Target, a DUF4939 domain-containing protein from Cyprinoidei: MARPASFSGEAALCSGFLLQCSLYLEMQPHLFVTDRAKVSFIISLLSGRALQWAEALWTAQSPQIHSLEGFVKHFREVFGQSTTE

Starting antibody Fv (H: heavy, L: light, each numbered sequentially; unprefixed residues are the target's): VH: QVQLVQSGAEVKKPGASVKVSCKASGYTSEYDFFSWVRQAPGQGIEWMGWIFLKGGITNYAQKVQGRVTMTTDRSTSTAYMDLRSLRSDDTAVYYCARDGDDDDSSSSKDYYMAVWGQGTTVTVSS VL: DVVMTQSPLSLPVTLGQPASISCRSSQSLLDSSGNNFLNWFQQRPGQSPRRLIYKASNRASGVPDRFSGSGSGTDFTLKISRVEAEDVGFYYCMQALRVPDTFGGGTKVEIK

Predicted complex (target, then binder):
């Protein structure tokens, strides 16, 4: 599977980006053993404001980077498309 | 439309602190990024840092690291920039700016500094 | 830090004539998805900056179509097809790919 394209914060691309990351991680479980490794992989694909946001979390050792599930949940909240509800 | 309204002009002495506010009206989100920049008289624009509203995550320019604190009050949709140990070369107009476009339906974060406040003049003199 | 270099520093223009402002970055502003993280801002005398162009070539809402941006990687251009009196002021390019966000030194546009 090809490496996912980078993500910079365009809301319409958020769900597709996360899906491609999830599939890439599942195809290579031997490379991505821990949640920290999985989060690190996703961060390596970020650019622009998305990368700057993730770098700040990483430097601060924020709880949001400790699990894949927690990181992806907050990532969607920040960069996902707004709902009308 | 989003509007950013900043606090009024300040005159300070060297060594003092200043706290500038930036209140967002209209559409706001706890997932917004606010940048602070400054412009000394007759000079260009210098980035000071940004704050992500939810949780107060910050990123500061190295030149002001250690002297600046950026905070938020989500209940009033207000961002703050506190600059300490003021020097005469901190005299500038201070601006806040929000990422994203000014359309209520957009949540994209890669449209940088789309909306700007009117500016706050800070004068540091003895 | 990414250094942004603008030229010219001062640009006297005749009303109705075109104007062109150059911006060069010390590092490529192109990401692996093909986005250029270059913005142009206008600052009229006594006013706060306003965004003109984002992602190198996209005109912001409410910006007249006489403004256009072009370029990729490290070399970018802002063009005004026919300068009007209201276009007097300073123009800044800005990159936001890498922290810290950095601005060009500005170009003063004035009517000669």
């Amino acid at each position: 599977m090809a490496r996912p394209a980078s993500f910079s914060g365009e809301a319409a691309l958020c769900s597709g980006f996360l899906l491609q990351c999830s599939l890439y991680l599942e195809m290579q479980p031997h490379l991505f053993v821990t949640d920290r490794a999985k989060v690190s992989f996703i961060i390596s694909l970020l650019s622009g404001r998305a990368l700057q946001w993730a770098e700040a979390l990483w430097t601060a050792q924020s709880p949001q980077i400790h699990s894949l599930e927690g990181f992806v949940k907050h990532f969607r909240e920040v960069f996902g498309q707004s709902t009308t509800e | 439309q989003v509007q950013l309204v900043q606090s009024g002009a300040e005159v300070k002495k060297p060594g003092a602190s200043v706290k500038v506010s930036c209140k967002a009206s209209g559409y706001t989100s706890e997932y917004d990024f606010f940048s602070w920049v400054r412009q000394a008289p007759g000079q260009g624009i210098e980035w000071m840092g940004w704050i992500f509203l939810k949780g107060g995550i910050t990123n500061y320019a190295q030149k002001v690291q250690g002297r600046v604190t950026m905070t938020t009050d989500r209940s009033t949709s207000t961002a703050y920039m506190d600059l300490r140990s003021l020097r005469s070369d901190d005299t500038a107009v201070y601006y806040c700016a929000r990422d994203g476009d000014d359309d209520d339906s957009s949540s994209s974060k890669d449209y940088y500094m789309a909306v700007w406040g009117q500016g706050t003049t800070v004068t540091v003199s003895s | 830090d990414v250094v942004m270099t603008q030229s010219p520093l001062s640009l006297p223009v005749t009303l109705g004539q075109p104007a062109s402002i150059s911006c060069r970055s010390s590092q490529s502003l192109l990401d692996s998805s093909g986005n250029n993280f270059l913005n142009w801002f206008q600052q009229r005398p006594g006013q706060s900056p306003r965004r003109l162009i984002y992602k190198a070539s996209n005109r912001a809402s409410g910006v007249p179509d006489r403004f256009s941006g072009s370029g990729s990687g490290t070399d970018f251009t802002l063009k005004i097809s026919r300068v009007e009196a209201e276009d007097v002021g300073f123009y800044y390019c800005m990159q936001a790919l890498r922290v810290p966000d950095t601005f060009g030194g500005g170009t003063k546009v004035e009517i000669k």

All structures and binding effects here were predicted by computation, not measured.

## Variant 1

H:Phe52→Ile/H:Asp99→Asn replaced a CDR-H2 ring lying against Trp53 and Val78 and a CDR-H3 carboxylate paired with Arg49. The variant's affinity was estimated to be far below that of the starting design, which remained the current lead. No reliable complex emerged. The lost charge pair was a plausible cause, though neither replacement was isolated.

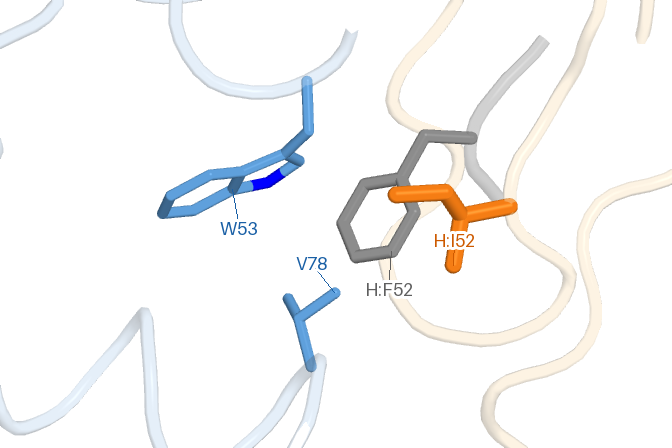
H:Phe52→Ile beside Trp53 and Val78, with the old side chain gray, the new one orange and target residues blue. The close-ups each come from a single predicted structure, whose polar contacts are dashed; the discussion ignores those that don't recur across predictions.

## Variant 2

L:Ser33→Arg/L:Asn35→Gln altered CDR-L1, where the serine hydrogen-bonded to Ser6 and the asparagine grazed Ser8. Predicted binding was roughly preserved, and the current lead stood. L:Arg33 kept a bond to the Ser6 backbone and reached Leu13, perhaps offsetting the bonds lost. L:Gln35 only brushed Ser8 and Glu10.

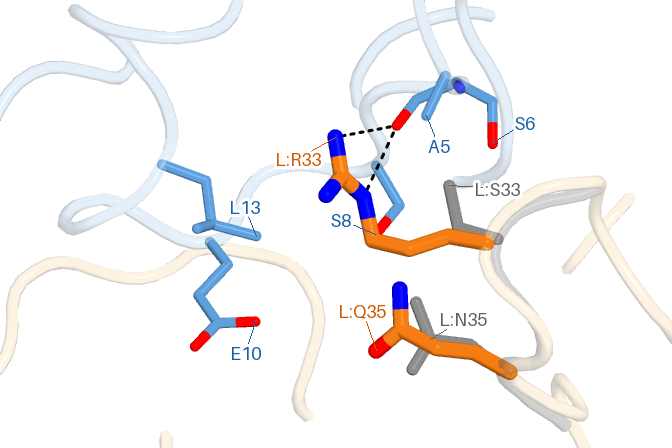
L:Ser33→Arg/L:Asn35→Gln with Ser6, Ser8, Glu10 and Leu13.

## Variant 3

H:Ile57→Val/H:Tyr112→Asn shortened a CDR-H2 residue touching Ala56 and Leu57 and a CDR-H3 residue that rested on Arg49 and bonded to its backbone. Were the binder to adopt both, little change in binding would be expected; they were not kept. H:Val57 met Trp53 instead, while H:Asn112 scarcely reached Arg49. The tyrosine's contacts appeared dispensable in this pairing.

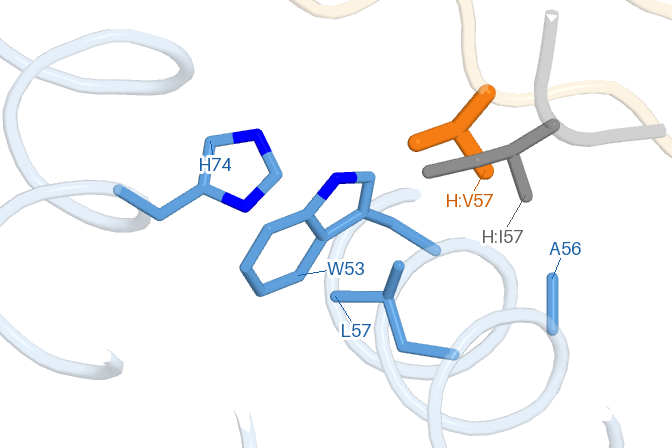
H:Ile57→Val with Trp53, Ala56, Leu57 and His74.

## Variant 4

L:Val99→Glu put a charge in CDR-L3, where valine had leaned on Gln52. Estimated affinity was lower than the current lead's, and the variant was dropped. Its placement on the target was uncertain, but repulsion from nearby Glu55 was a possible explanation.

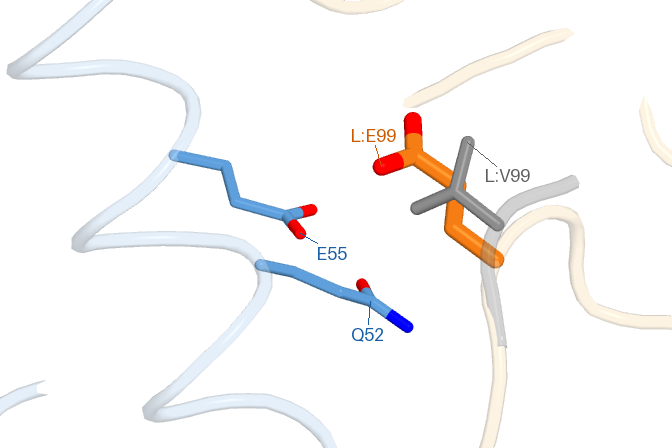
L:Val99→Glu with Gln52 and Glu55.

## Variant 5

L:Leu97→Phe/L:Asp101→Val changed two CDR-L3 residues, one skimming Ser47, Gly48 and Gln52, the other salt-bridged to Arg49. Modelled binding held about level, leaving the current lead in place. L:Phe97 stayed peripheral and L:Val101 made no lasting contact. Arg49 still had H:Asp99, which may have made a second acidic partner unnecessary.

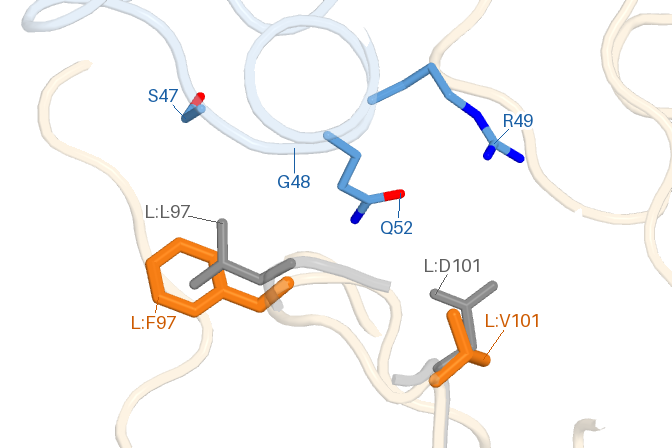
L:Leu97→Phe/L:Asp101→Val with Ser47, Gly48, Arg49 and Gln52.

## Variant 6

H:Ile57→Leu/L:Val99→Asn revisited the CDR-H2 contact with Ala56 and Leu57 and the CDR-L3 contact with Gln52. The predicted result was an improvement in binding, and this became the current lead. H:Leu57 added Trp53 to its partners, while L:Asn99 hydrogen-bonded to Glu55 and the Gln52 backbone. A neutral amide can donate bonds to an acid that glutamate would repel, although either replacement could have supplied the gain.

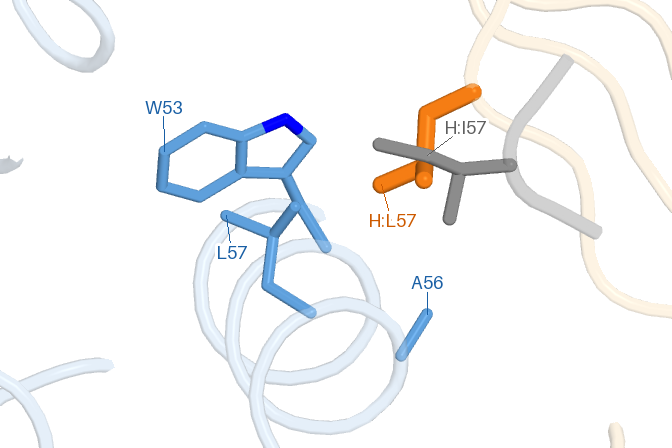
H:Ile57→Leu with Trp53, Ala56 and Leu57.

## Variant 7

L:Leu97→Phe alone enlarged a CDR-L3 residue now resting on Ser47. Affinity was estimated to be close to that of the current lead, which was retained. The ring touched the same serine, and neighboring L:Arg98 lost Leu51. The extra bulk apparently found nothing more to cover.

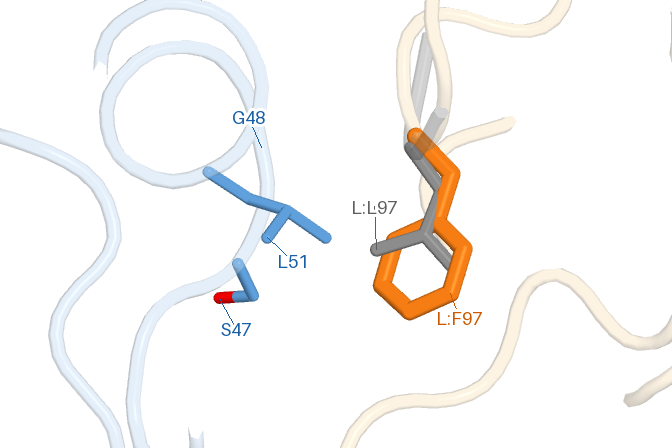
L:Leu97→Phe with Ser47, Gly48 and Leu51.

## Variant 8

H:Tyr112→Arg replaced the CDR-H3 ring lying against Arg49. Predicted binding diminished, so the tyrosine stayed. H:Arg112 hydrogen-bonded to Gln52, but the Arg49 contact and the H:Asp110 bond to Ser8 disappeared. Since asparagine had been tolerated in variant 3, positive charge near Arg49 seemed a likelier problem than the missing ring.

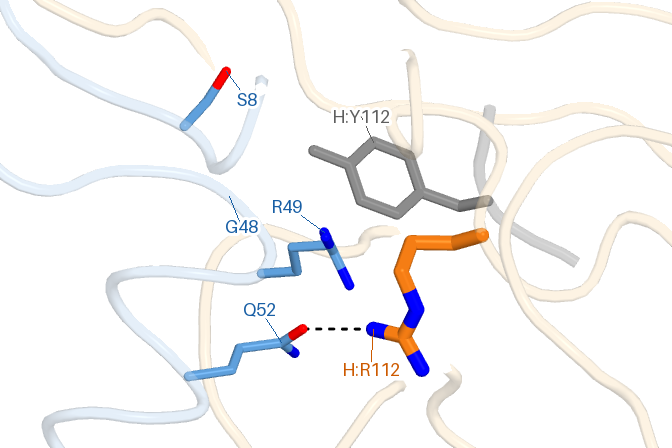
H:Tyr112→Arg with Ser8, Gly48, Arg49 and Gln52.

## Variant 9

H:Tyr27→His/L:Phe37→His changed a CDR-H1 residue with no stable target contact and a CDR-L1 ring touching Ser8, Ser47 and Gly48. Together they were expected to improve binding, and the variant became the current lead. H:His27 remained off the interface and L:His37 only grazed Ser8. Elsewhere, H:Phe33 gained Trp53 and Phe79 and H:Trp50 gained Arg49, while other contacts lapsed. Repacking may have helped, but neither histidine's own contacts explained the gain.

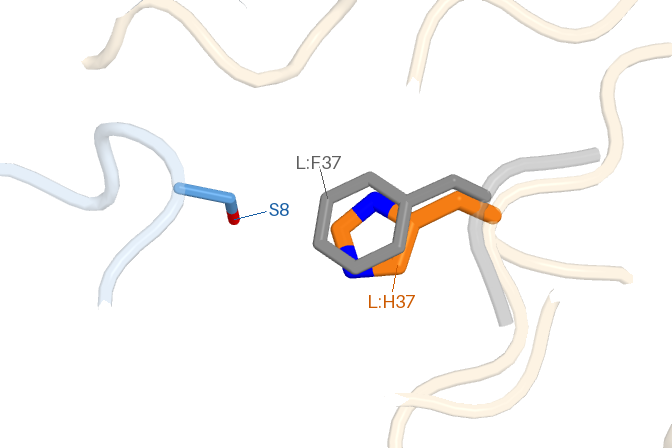
L:Phe37→His near Ser8, with the old binder laid onto the new pose.

## Variant 10

H:Phe52→Tyr/L:Ser32→Phe added a hydroxyl to the CDR-H2 ring against Trp53 and Val78 and replaced a CDR-L1 serine bonded to Ser6. Estimated affinity fell below the current lead's, and the pair was discarded. L:Phe32 reached Arg3, Ser44 and Leu45, but the binder shifted: H:Tyr52 and H:Phe33 lost Trp53, and H:Tyr31 left Glu77 and Val78. The new contacts probably could not make up for that hydrophobic packing.

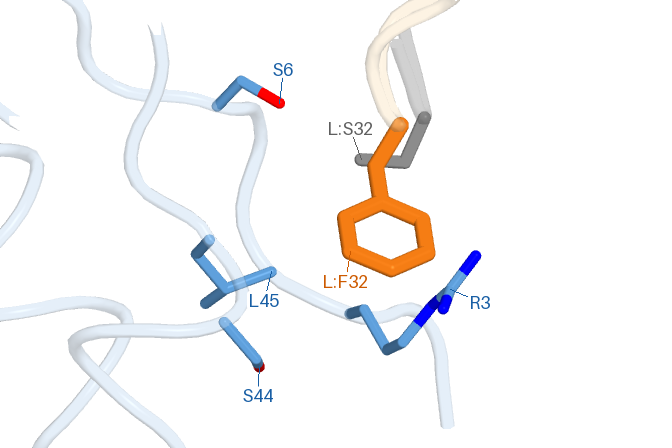
L:Ser32→Phe with Arg3, Ser6, Ser44 and Leu45, the old binder laid onto the new pose.

## Variant 11

H:Phe52→Ile, now alone, removed the CDR-H2 ring from Trp53 and Val78. Predicted binding was enhanced, making this the current lead. H:Ile52 hardly met Trp53, yet H:Phe33 gained Val78, H:Leu57 regained Trp53 and H:Lys109 reached Arg49. The smaller side chain probably let its neighbors settle closer. This pointed to H:Asp99→Asn as the liability in variant 1, although the background differed.

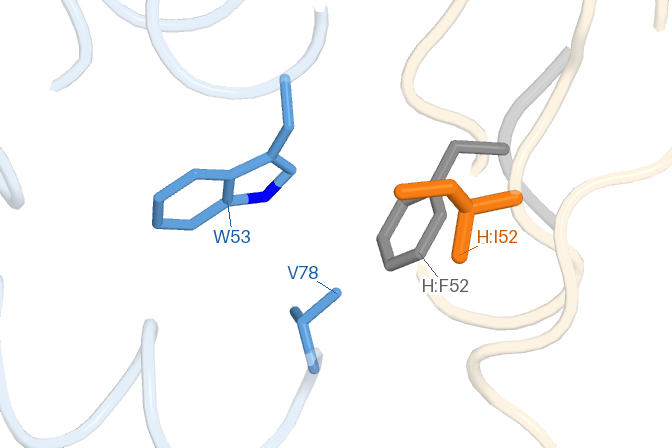
H:Phe52→Ile with Trp53 and Val78.

## Variant 12

H:Leu57→Trp enlarged the CDR-H2 residue covering Trp53, Ala56 and Leu57. Were the binder to take this on, a large loss of binding would be expected, so leucine was kept. The indole extended to Gln64, His74 and Val78, but the binder moved, separating H:Phe33 from Val78 and H:Trp50 from Arg49. A site that accepted valine, isoleucine and leucine seemed unable to fit tryptophan without disturbing its neighbors.

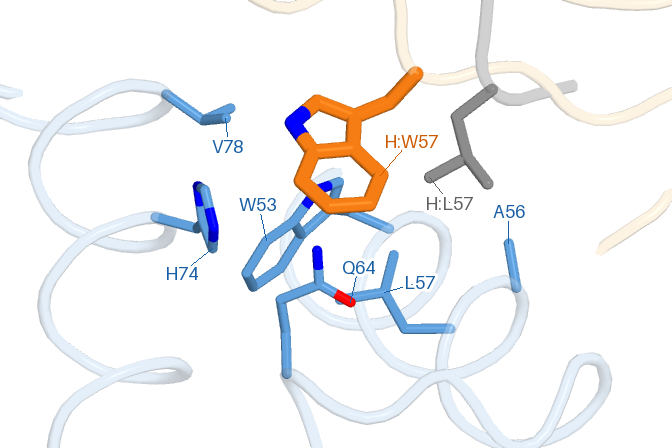
H:Leu57→Trp with Trp53, Ala56, Leu57, Gln64, His74 and Val78.

## Variant 13

H:Phe33→Asp/H:Lys109→Gly replaced two central residues. The CDR-H1 ring touched Arg49, Trp53, Val78 and Phe79; the CDR-H3 lysine lay against Arg49 and Phe79 and bonded to the Gly9 and Val78 backbones. Affinity was estimated to be far lower than that of the current lead, which stood. No dependable binding arrangement was found. Both replacements removed nonpolar surface from the same patch, and aspartate would probably be costly to bury there.

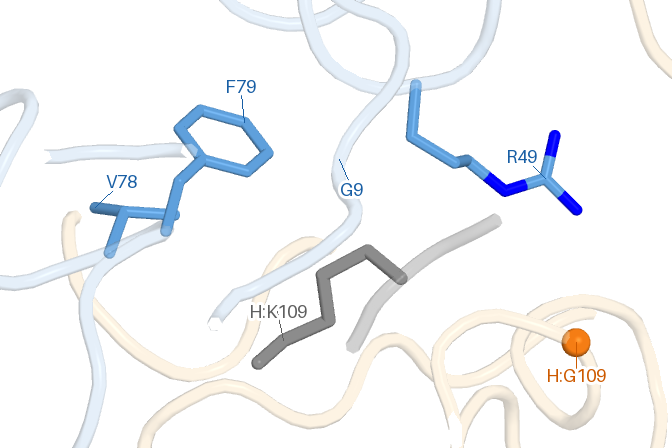
H:Lys109→Gly with Gly9, Arg49, Val78 and Phe79, the variant laid onto the earlier design's pose.

## Variant 14

H:Lys109→Ile/L:Ala96→His changed the same lysine and a CDR-L3 alanine grazing Gly48, Arg49 and Gln52. Modelled binding dropped sharply, and neither was kept. H:Ile109 still touched Arg49 and Phe79 but lacked both hydrogen bonds, and adjacent H:Ser108 lost Glu10 and Ala11. L:His96 gained nothing. Lysine's reach and amino group may have mattered, though a histidine effect could not be excluded.

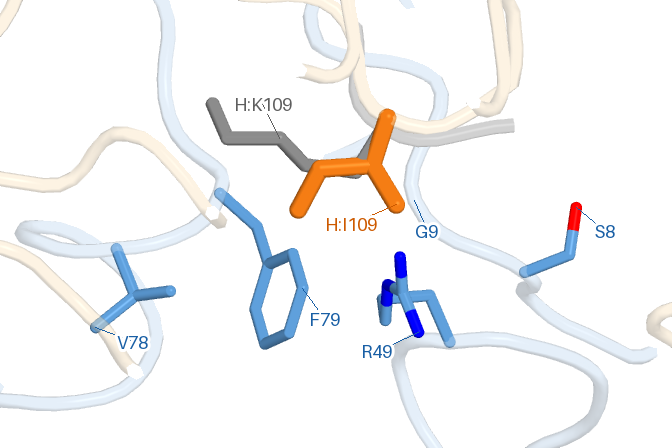
H:Lys109→Ile with Ser8, Gly9, Arg49, Val78 and Phe79.

## Variant 15

H:Ser35→Tyr enlarged a CDR-H1 residue hydrogen-bonded to Arg49. The expected result was a large loss of binding, so the serine stayed. Tyrosine both bonded to Arg49 and pressed against it, but H:Trp50 lost Arg49, H:Leu57 lost Trp53 and H:Asn59 lost Gln52. The ring probably crowded the space around the arginine.

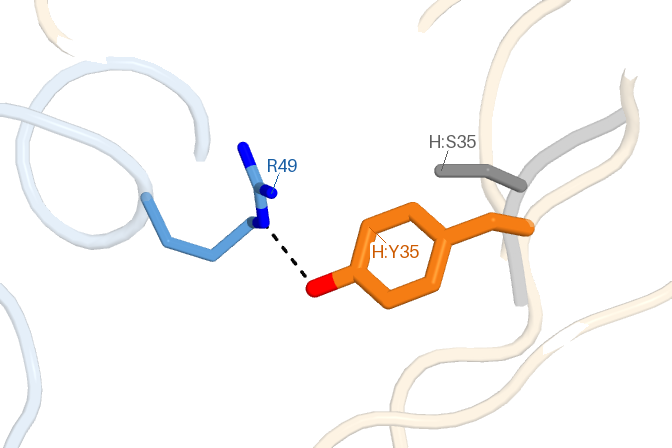
H:Ser35→Tyr with Arg49.

## Variant 16

H:Phe33→Asn/H:Lys109→Arg again replaced the CDR-H1 and CDR-H3 residues sharing Arg49, Val78 and Phe79. Estimated affinity was far below that of the current lead, which was unchanged. H:Asn33 only skimmed Arg49, H:Arg109 turned to form a salt bridge with Glu10, and the binder shifted, taking H:Trp50 off Trp53. The new charge pair apparently could not replace the hydrophobic contacts.

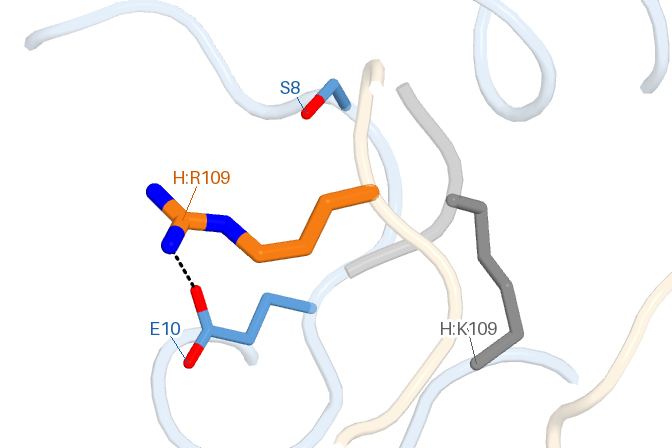
H:Lys109→Arg with Ser8 and Glu10, the old binder laid onto the new pose.

## Overall best design

Variant 11 was the best, with a confidently modelled interface and predicted binding far stronger than at the start. It carried H:Tyr27→His/H:Phe52→Ile/H:Ile57→Leu/L:Phe37→His/L:Val99→Asn.

Its sequence: VH: QVQLVQSGAEVKKPGASVKVSCKASGHTSEYDFFSWVRQAPGQGIEWMGWIILKGGLTNYAQKVQGRVTMTTDRSTSTAYMDLRSLRSDDTAVYYCARDGDDDDSSSSKDYYMAVWGQGTTVTVSS VL: DVVMTQSPLSLPVTLGQPASISCRSSQSLLDSSGNNHLNWFQQRPGQSPRRLIYKASNRASGVPDRFSGSGSGTDFTLKISRVEAEDVGFYYCMQALRNPDTFGGGTKVEIK

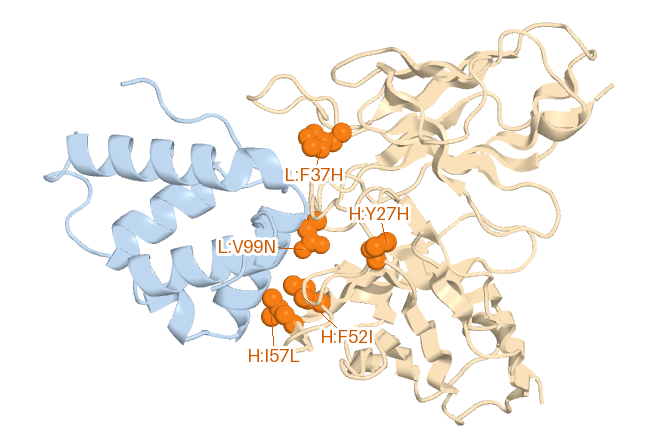
The whole final complex, target pale blue and binder pale orange, with side chains that differ from the start as orange spheres.

## What the predictions favored

The predictions favored close hydrophobic cover of Trp53, Val78 and Phe79: aromatic H:Phe33 and H:Trp50, medium aliphatic residues at H:52 and H:57, and the long H:Lys109, which also bonded to the target backbone. H:33 and H:109 were only changed in pairs, so their separate contributions remained unresolved.

Arg49 appeared best served by acidic H:Asp99 and small, polar H:Ser35, while L:Asp101 seemed more dispensable. Gln52 and Glu55 suited a neutral hydrogen-bond donor at L:99. Polar contacts from L:Ser32, H:Asp110 and L:Lys55 held the loop from Ser6 to Glu10.

The predictions argued against large rings at H:35 and H:57, polar residues at H:33, positive charge at H:112 and negative charge at L:99. Extra contacts at one position tended not to pay when they displaced the surrounding packing.